Edits to a minibinder for a Gfo/Idh/MocA family protein

The target was a Gfo/Idh/MocA family protein from Faecalitalea cylindroides.

Target sequence: MKIGTIGTGVIVDRMIQAVNMTDHMSIEAVYSRSEQKACEYAQKHGVKKYYWNLDEMLNDPDIDTIYVASPNSLHYSQSKKA

Starting binder sequence: SSILEDLLELVKNLTEVFNRNSDTVDVDADDDDLTIIPSYLFVRDKDSGEILVVLFNYIFDKDGKLLGIEFYPGTYDDFSQ

Here is the predicted structure of the unmutated complex.
């Protein structure tokens, strides 16, 4: 599985750490609404790509899996759109 | 490996990571109930192009410590099709 993540909270932090324990799964990109936050989050976790436009991440041919941690209450109903 | 094998490995690794970090999820401390925090995996099958949706639930106790992780495939699309 080649994974792009949505969100920057502790749940996503732990998923990235868990995926990095494996050889056959990888975190290919991270997404945040802010370019600065996406870049910082990618650097924090050593992730090679970051996005701040969701459609661009969804069209990345190297990504076959999207992981969405439920943000607090704000985007719960929106996460199924991805 | 299969998607099932990958998901089981993720559960194992997540359990280990949460236990080692001693992080607690902020829960309502007055509540006896378990806290369930949902997350989602959307997995594209390379051969069929179909999207498998997996609900990936984290279960925390009243102190915010991880008790377990459960996953339920097929919430949007049936996995077996």
């Amino acid at each position: 599985m080649k994974i792009g993540t949505i969100g920057t909270g502790v749940i996503v932090d732990r998923m990235i750490q868990a995926v990095n324990m494996t050889d056959h799964m990888s975190i290919e990109a991270v997404y945040s609404r802010s370019e600065q936050k996406a870049c910082e989050y990618a650097q924090k976790h050593g992730v090679k790509k970051y996005y701040w436009n969701l459609d661009e991440m969804l069209n990345d041919p190297d990504i076959d899996t999207i992981y969405v941690a439920s943000p607090n209450s704000l985007h719960y109903s929106q996460s199924k759109k991805a | 490996s299969s998607i099932l094998e990958d998901l089981l490995e993720l559960v194992k690794n997540l359990t280990e990571v949460f236990n080692r970090n001693s992080d607690t999820v902020d829960v309502d401390a007055d509540d006896d109930d378990l806290t369930i925090i949902p997350s989602y995996l959307f997995v594209r099958d390379k051969d069929s192009g179909e999207i498998l949706v997996v609900l990936f639930n984290y279960i925390f106790d009243k102190d915010g410590k991880l008790l377990g992780i459960e996953f339920y495939p097929g919430t949007y699309d049936d996995f077996s099709q």

All structures and effects on binding described here were predicted by computer, and none was measured.

1. Three edits changed the binder's first strand: Ile37 to Leu, Ser39 to Trp and Leu41 to Phe. Ile37 had grazed target Ile11, Ser39 had hydrogen-bonded to target Tyr67, and Leu41 had rested on that same tyrosine. The variant came out behind the starting design in the prediction. Both new rings reached more target residues, but the Ser39 hydrogen bond disappeared and the binder shifted, suggesting that the added bulk did not fit the original arrangement.

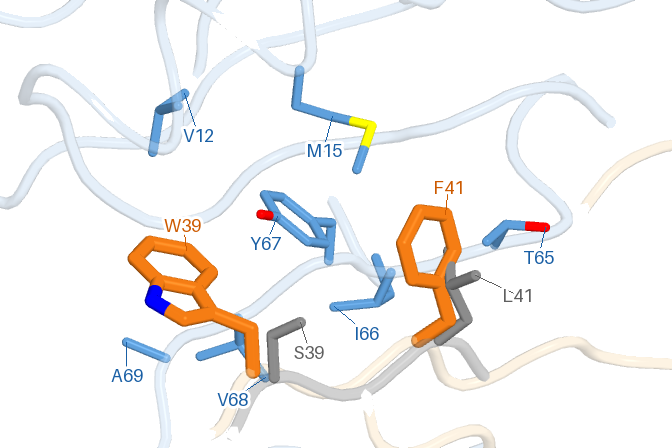
Ser39 to Trp and Leu41 to Phe near target Met15, Tyr67 and Ala69, with old side chains gray, new ones orange and target residues blue. Throughout, dashed lines are the polar contacts of just the one model drawn; the text counts only contacts that most of the models share.

2. On the binder's first helix, Leu14 went to Tyr and Val17 to Trp; on the strand, Val43 went to Thr. The helix pair had packed against target Arg14 and Ala18, while Val43 had skimmed target Asp64 and Thr65. Predicted affinity was lower. Thr43 hydrogen-bonded to both its neighbours, but binder Pro38 lost its backbone bond to target Ser70. Two large rings may have been too much for the closely packed helix face.

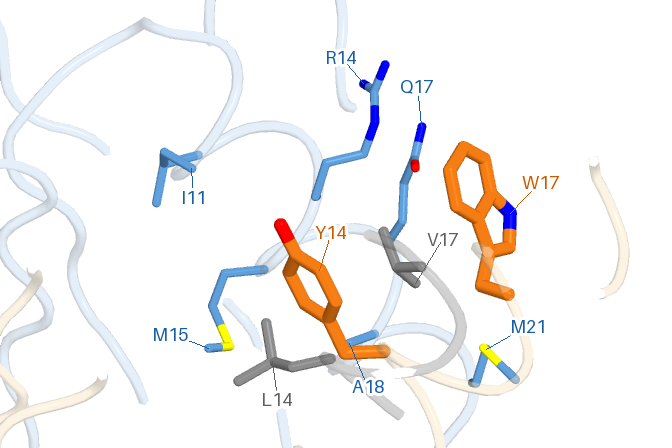
Leu14 to Tyr and Val17 to Trp beside target Arg14, Met15, Gln17, Ala18 and Met21.

3. Binder Ser1 became Arg and, in the helix, Leu10 became Ile and Phe18 became Asp. Ser1 had brushed target His24, Leu10 had nestled among target Met15, Val19 and Met25, and Phe18 had lain against target Arg14. This variant was far inferior by the score. Ile10 no longer reached Val19. Asp18 formed a salt bridge with Arg14, but binder Asp23 lost its own, so hydrophobic packing was apparently given up for no net gain in charge pairing.

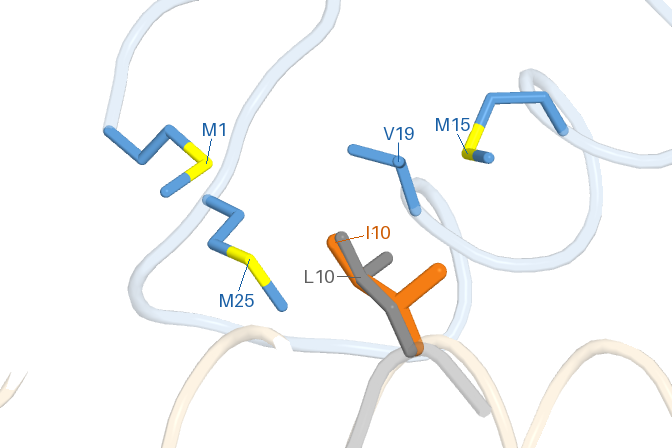
Leu10 to Ile among target Met1, Met15, Val19 and Met25.

4. The edits were Asp6 to Gln, Leu14 to Ser and Ser39 to Asn. Binder Asp6, early in the helix, had hydrogen-bonded to target His24; Leu14 had covered target Arg14, Met15 and Ala18; Ser39 had bonded to target Tyr67. Together they were predicted to diminish binding. Gln6 found the backbone of target Met1, and Asn39 kept the Tyr67 bond, though binder Tyr58 lost its own. Ser14 hardly reached the target, making lost hydrophobic packing a likely cause.

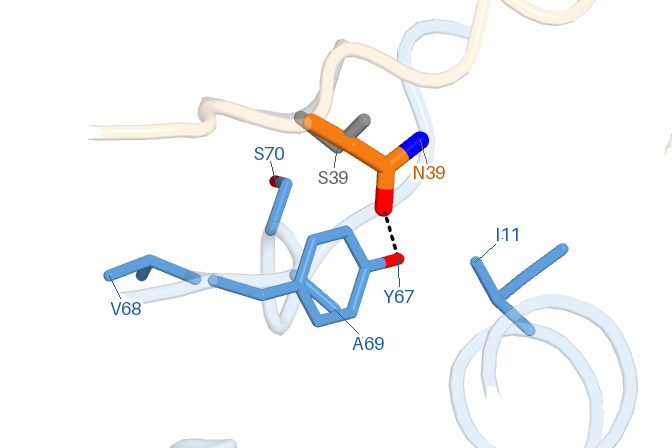
Ser39 to Asn near target Tyr67, Val68 and Ala69.

5. This variant combined Leu10 to Met, Glu16 to Ile and Val43 to Ala. Binder Leu10 had sat among target Met15, Val19 and Met25, whereas Glu16 on the helix and Val43 on the strand had made only glancing contacts. Predicted affinity was about the same, and the starting sequence remained the working design. Met10 traded target Val19 for Met1, Ile16 met target Met21, and Ala43 met target Thr65. Flexible, nonpolar methionine seemed a tolerable substitute for leucine.

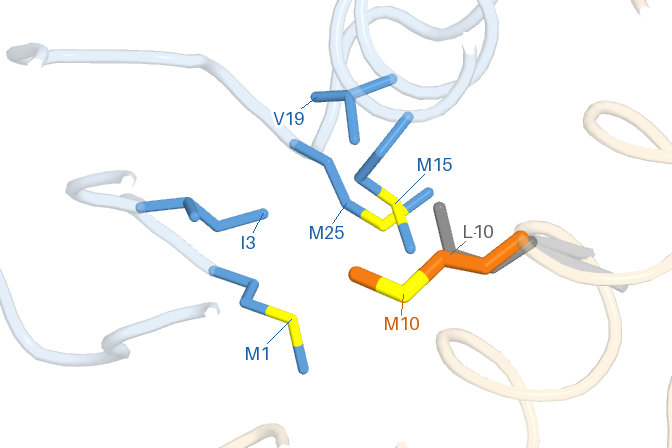
Leu10 to Met among target Met1, Met15, Val19 and Met25.

6. Binder Asp23 went to Gln, Ser39 to Tyr and Tyr58 to Ala. From a loop, Asp23 had formed a salt bridge with target Arg14. Ser39 and the second strand's Tyr58 had both hydrogen-bonded to target Tyr67, and Tyr58 had also packed on target Ile11. The variant fell far behind in the prediction. Gln23 and Ala58 made no lasting contact, while Tyr39 offered only packing. Losing all those polar links at once probably outweighed the new ring.

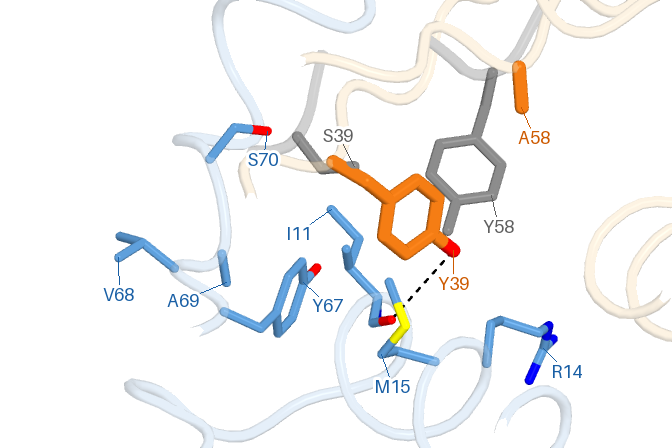
Ser39 to Tyr and Tyr58 to Ala around target Ile11, Met15 and Tyr67.

7. Asn21 to His, late in the binder's helix, accompanied Tyr58 to Asn and Phe60 to Asp in its second strand. Asn21 had touched target Arg14, and both rings had packed on target Ile11. By the score, the result was inferior. Asn58 hydrogen-bonded to Arg14 and Asp60 formed a salt bridge with it, but binder positions 14, 17, 18 and 21 all lost their hold on it. The new polar partners may have drawn the arginine away from the helix.

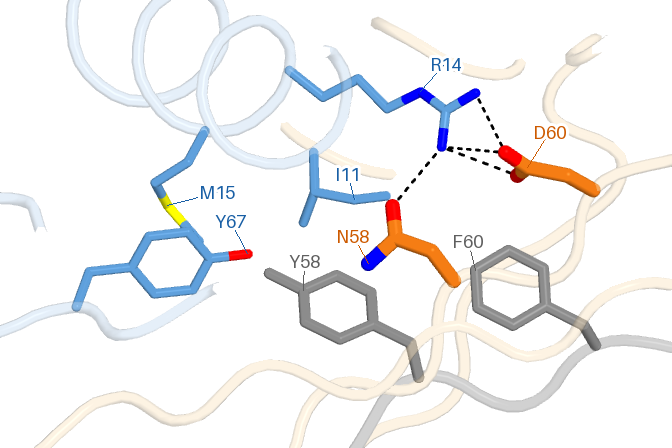
Tyr58 to Asn and Phe60 to Asp near target Ile11, Arg14 and Tyr67.

8. Binder Val17 became Ala, Leu41 became Met and Val43 became Ile. Val17 had touched target Arg14, Gln17 and Ala18; on the strand, Leu41 had packed only on target Tyr67, and Val43 had scarcely engaged. These edits were predicted to boost binding, and all three entered the working design. Ala17 kept only Arg14, Ile43 reached target Met1, and Met41 spanned target Met1, Met15, Thr65 and Tyr67. Phe41 had reached the same residues in variant 1, so methionine's flexibility may have mattered, although neither edit was tested alone.

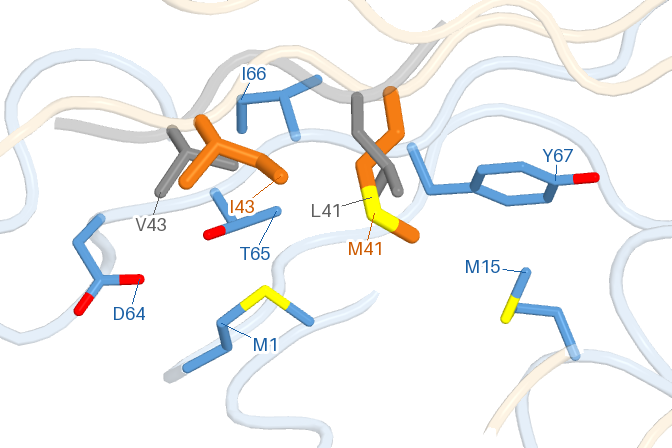
Leu41 to Met and Val43 to Ile against target Met1, Met15, Thr65 and Tyr67.

9. Next came Leu14 to Pro, Ala17 to Ser and Tyr40 to His. The two binder helix residues had packed on target Arg14, and the backbone of Tyr40 had paired with target Val68. Predicted affinity was far lower than for the working design. No reliable arrangement of the complex emerged, so there were no contacts to interpret. Proline lacks the amide hydrogen a helix needs, which made it the natural suspect.

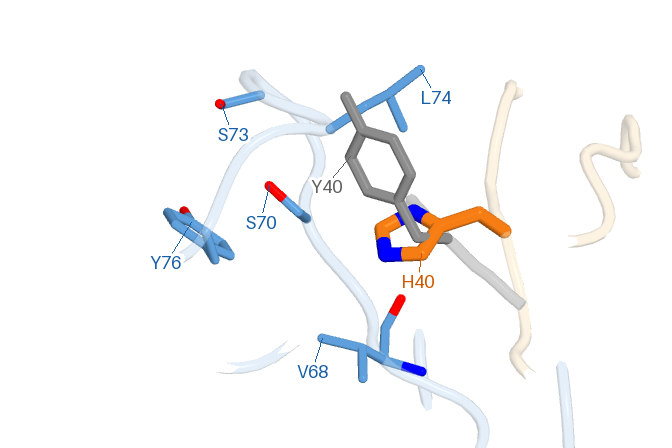
Tyr40 to His near target Val68, Ser70 and Leu74.

10. The binder's Leu14 changed to Phe, Asp23 to Glu and Tyr58 to Trp. Leu14 had touched target Arg14, Met15 and Ala18, Asp23 had paired with Arg14, and Tyr58 had bonded to target Tyr67. The prediction put this variant behind. Glu23 preserved the salt bridge, but Phe14 exchanged Ala18 for target Ile11, and Trp58 lost the hydrogen bond. Each edit kept broadly similar chemistry while adding size, which suggested that exact fit mattered here.

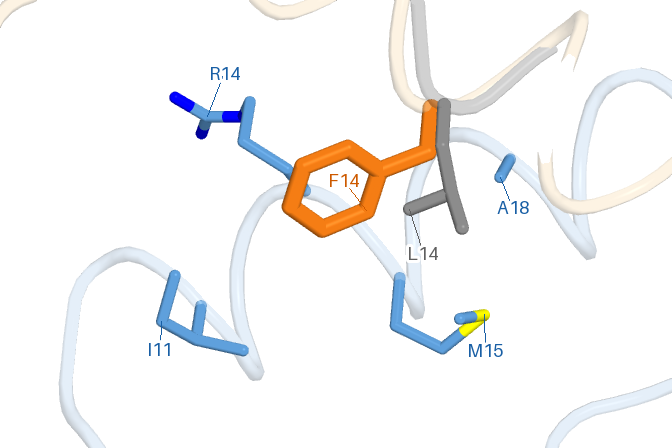
Leu14 to Phe beside target Ile11, Arg14, Met15 and Ala18.

11. Glu9 to Ile and Asn13 to Thr altered the binder's helix, and Phe42 to His its first strand. Glu9 had hydrogen-bonded to target His24 and Asn13 to the backbone of target Ala18, while Phe42 had packed on target Val68 and Tyr76. The variant came out level in the prediction and was not kept. Both helix hydrogen bonds gave way to packing alone, and His42 retained just its backbone bond to target Ile66. The lost contacts appeared dispensable.

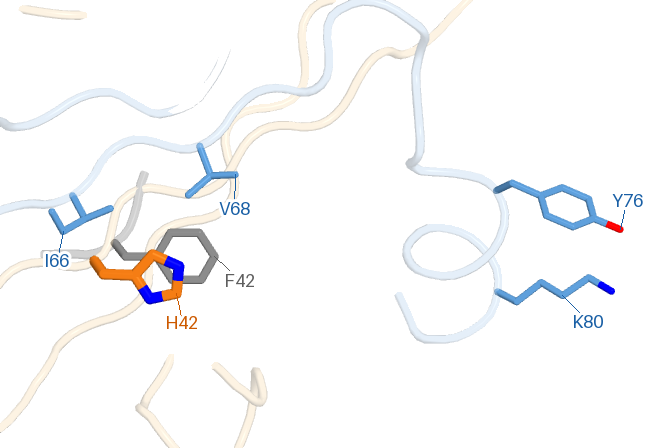
Phe42 to His near target Ile66, Val68 and Tyr76.

12. Binder Ser1 went to Asp, Leu10 to Phe and Glu16 to Asp. Ser1 had grazed target His24, Leu10 had contacted target Met15, Ala18, Val19 and Met25, and Glu16 had leaned on target Met21. The combination was predicted to diminish binding. Neither aspartate held the target. Phe10 kept leucine's partners, but binder Asp6 and Glu9 lost their bonds to His24, and Glu9 approached the like-charged target Asp23. The larger ring may have nudged the helix.

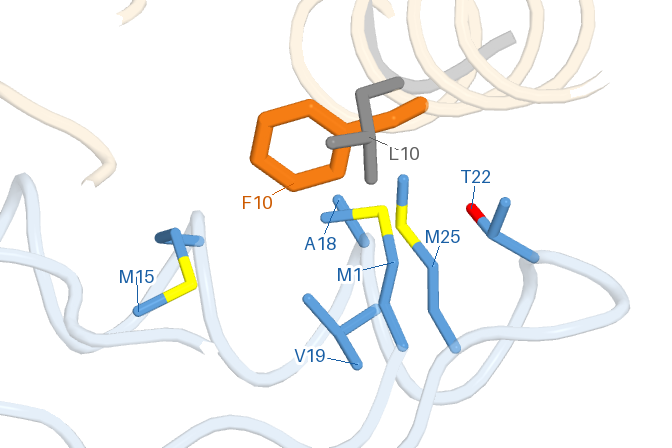
Leu10 to Phe among target Met15, Ala18, Val19 and Met25.

13. This variant carried Ile43 to Phe, Ile51 to Glu and Tyr76 to Asn. Binder Ile43 had packed on target Met1; Ile51, in the second strand, had no stable partner; and Tyr76, in a loop, had skimmed target Ser77, Lys80 and Lys81. Predicted affinity hardly moved, and the working design stood. Phe43 added target Thr65, while Glu51 and Asn76 stayed out of contact. Position 43 apparently had room for a ring without needing one.

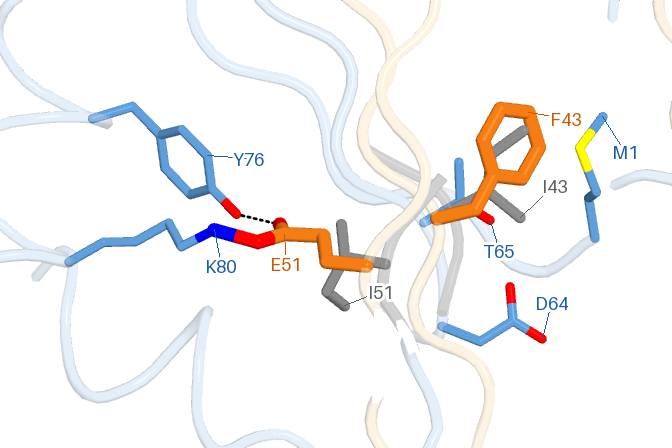
Ile43 to Phe and Ile51 to Glu, with target Met1, Thr65, Tyr76 and Lys80.

14. The edits were Asp6 to Ala, Phe42 to Tyr and Glu70 to Asp. Binder Asp6 had bonded to target His24, Phe42 had touched target Val68 and Tyr76, and Glu70, in the third strand, had no regular partner. The variant was about equal by the score and was set aside. Tyr42 kept Val68 and its backbone bond. Both binder Asp6 and Glu9 ceased to provide a bond to His24, suggesting that this histidine contributed little.

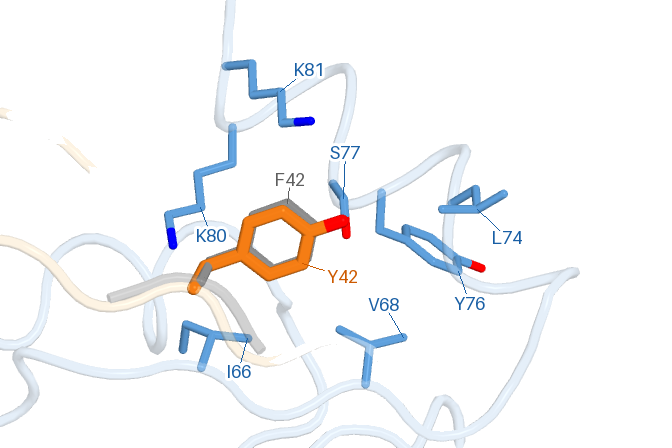
Phe42 to Tyr near target Ile66, Val68 and Tyr76.

15. Binder Leu10 became His, Phe42 became Trp and Ile51 became Met. Leu10 had occupied the hydrophobic patch around target Met15 and Val19, Phe42 had rested on target Val68 and Tyr76, and Ile51 had been free. Predicted affinity dropped sharply. His10 retained only target Met25, Trp42 turned to target Leu74 and Gln78, and Met51 reached target Lys81. Since position 42 had tolerated other rings, a polar side chain in the hydrophobic patch was the likelier cause.

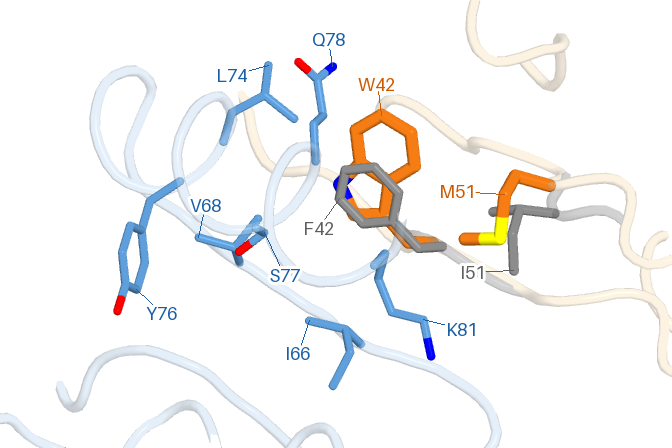
Phe42 to Trp and Ile51 to Met near target Val68, Leu74, Gln78 and Lys81.

16. Glu9 to Lys was combined with Ile43 to Leu and Tyr76 to Trp. Binder Glu9 had touched target Thr22 and bonded to His24, Ile43 had packed on target Met1, and Tyr76 had only brushed the target. The variant came out ahead in the prediction and became the working design. Leu43 added target Thr65, and Trp76 settled on target Leu74. Lys9 made little contact but removed a negative charge near target Asp23. Either the new packing or the charge change could have helped.

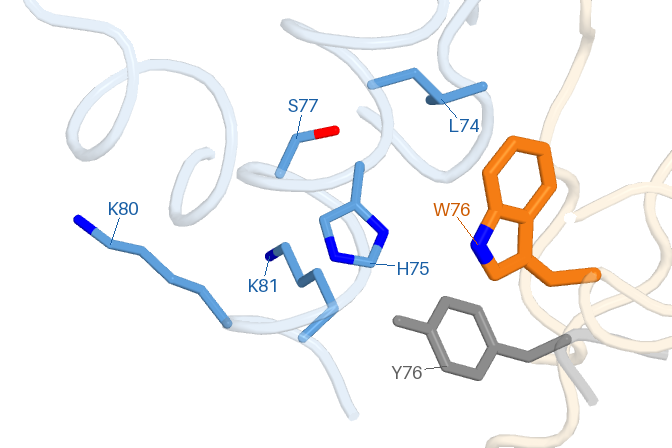
Tyr76 to Trp near target Leu74, Ser77, Lys80 and Lys81.

17. Three binder residues became Ile: Leu7 in the helix, Val25 in a loop and Leu43 in the strand. Leu7 had no persistent contact, Val25 had grazed target Val10, and Leu43 had touched target Met1 and Thr65. Predicted affinity was essentially unchanged, so none was adopted. Ile7 reached Met1, Ile25 still only grazed Val10, and Ile43 let go of Thr65. This hinted that the gain in variant 16 owed more to Lys9 or Trp76 than to Leu43.

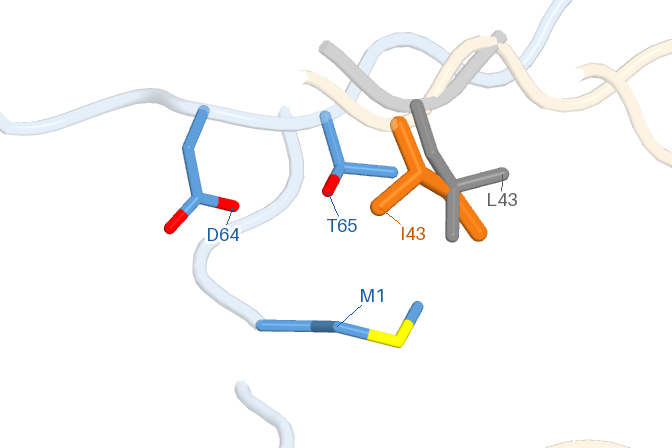
Leu43 to Ile beside target Met1, Asp64 and Thr65.

18. Binder Lys9 went to Arg, Phe18 to Arg and Leu43 to Val. Lys9 had skimmed target Thr22, Phe18 had packed on target Ile11 and Arg14, and Leu43 had covered target Met1 and Thr65. The edits were predicted to diminish binding greatly. All three new residues made only faint contact. Arg18 put a positive charge beside Arg14, but aspartate there had also fared badly, so loss of the hydrophobic ring was the more consistent explanation.

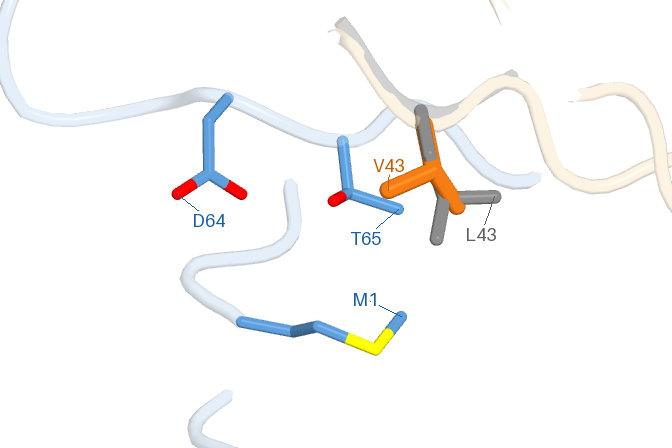
Leu43 to Val beside target Met1, Asp64 and Thr65.

The best design was variant 16, far superior to the start by the score and with a confidently predicted interface. It carried Glu9 to Lys, Val17 to Ala, Leu41 to Met, Val43 to Leu and Tyr76 to Trp.

Final binder sequence: SSILEDLLKLVKNLTEAFNRNSDTVDVDADDDDLTIIPSYMFLRDKDSGEILVVLFNYIFDKDGKLLGIEFYPGTWDDFSQ

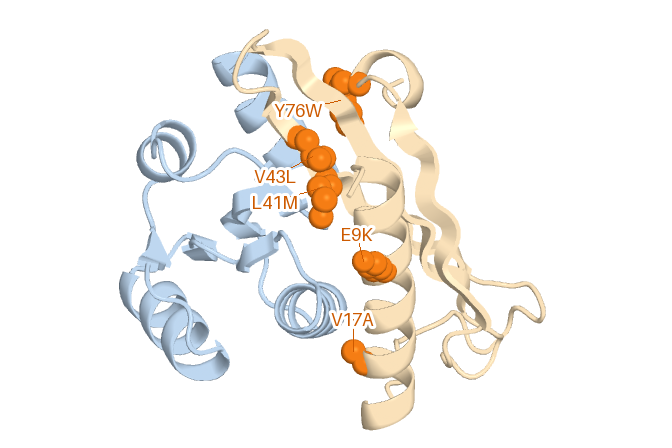
The final complex, with the target pale blue, the binder pale orange and side chains that differ from the start as orange spheres.

Because edits always came in groups, the preferences at single positions remained inferences. The predictions favored a binder helix with medium-sized hydrophobic residues against target Met15, Ala18, Val19 and Met25: leucine or methionine at position 10, and leucine at 14. Target Arg14 was best served by packing from binder Phe18 and a salt bridge from Asp23, with alanine sufficient at 17.

Along the first strand, they favored backbone pairing from binder positions 40, 42 and 44 to target Val68, Ile66 and Asp64. Binder Ser39 and Tyr58 supplied hydrogen bonds to target Tyr67, flexible Met41 bridged target Met1, Met15 and Tyr67, and leucine or isoleucine at 43 covered Met1. Trp76 against target Leu74 and Lys9 were plausible additions at the edges.

The predictions disfavored rings or polar residues at binder positions 10 and 14, proline within the helix, either charge at 18, bulk at 39, and replacement of Tyr58. Extra polar partners for target Arg14 did not make up for lost hydrophobic packing.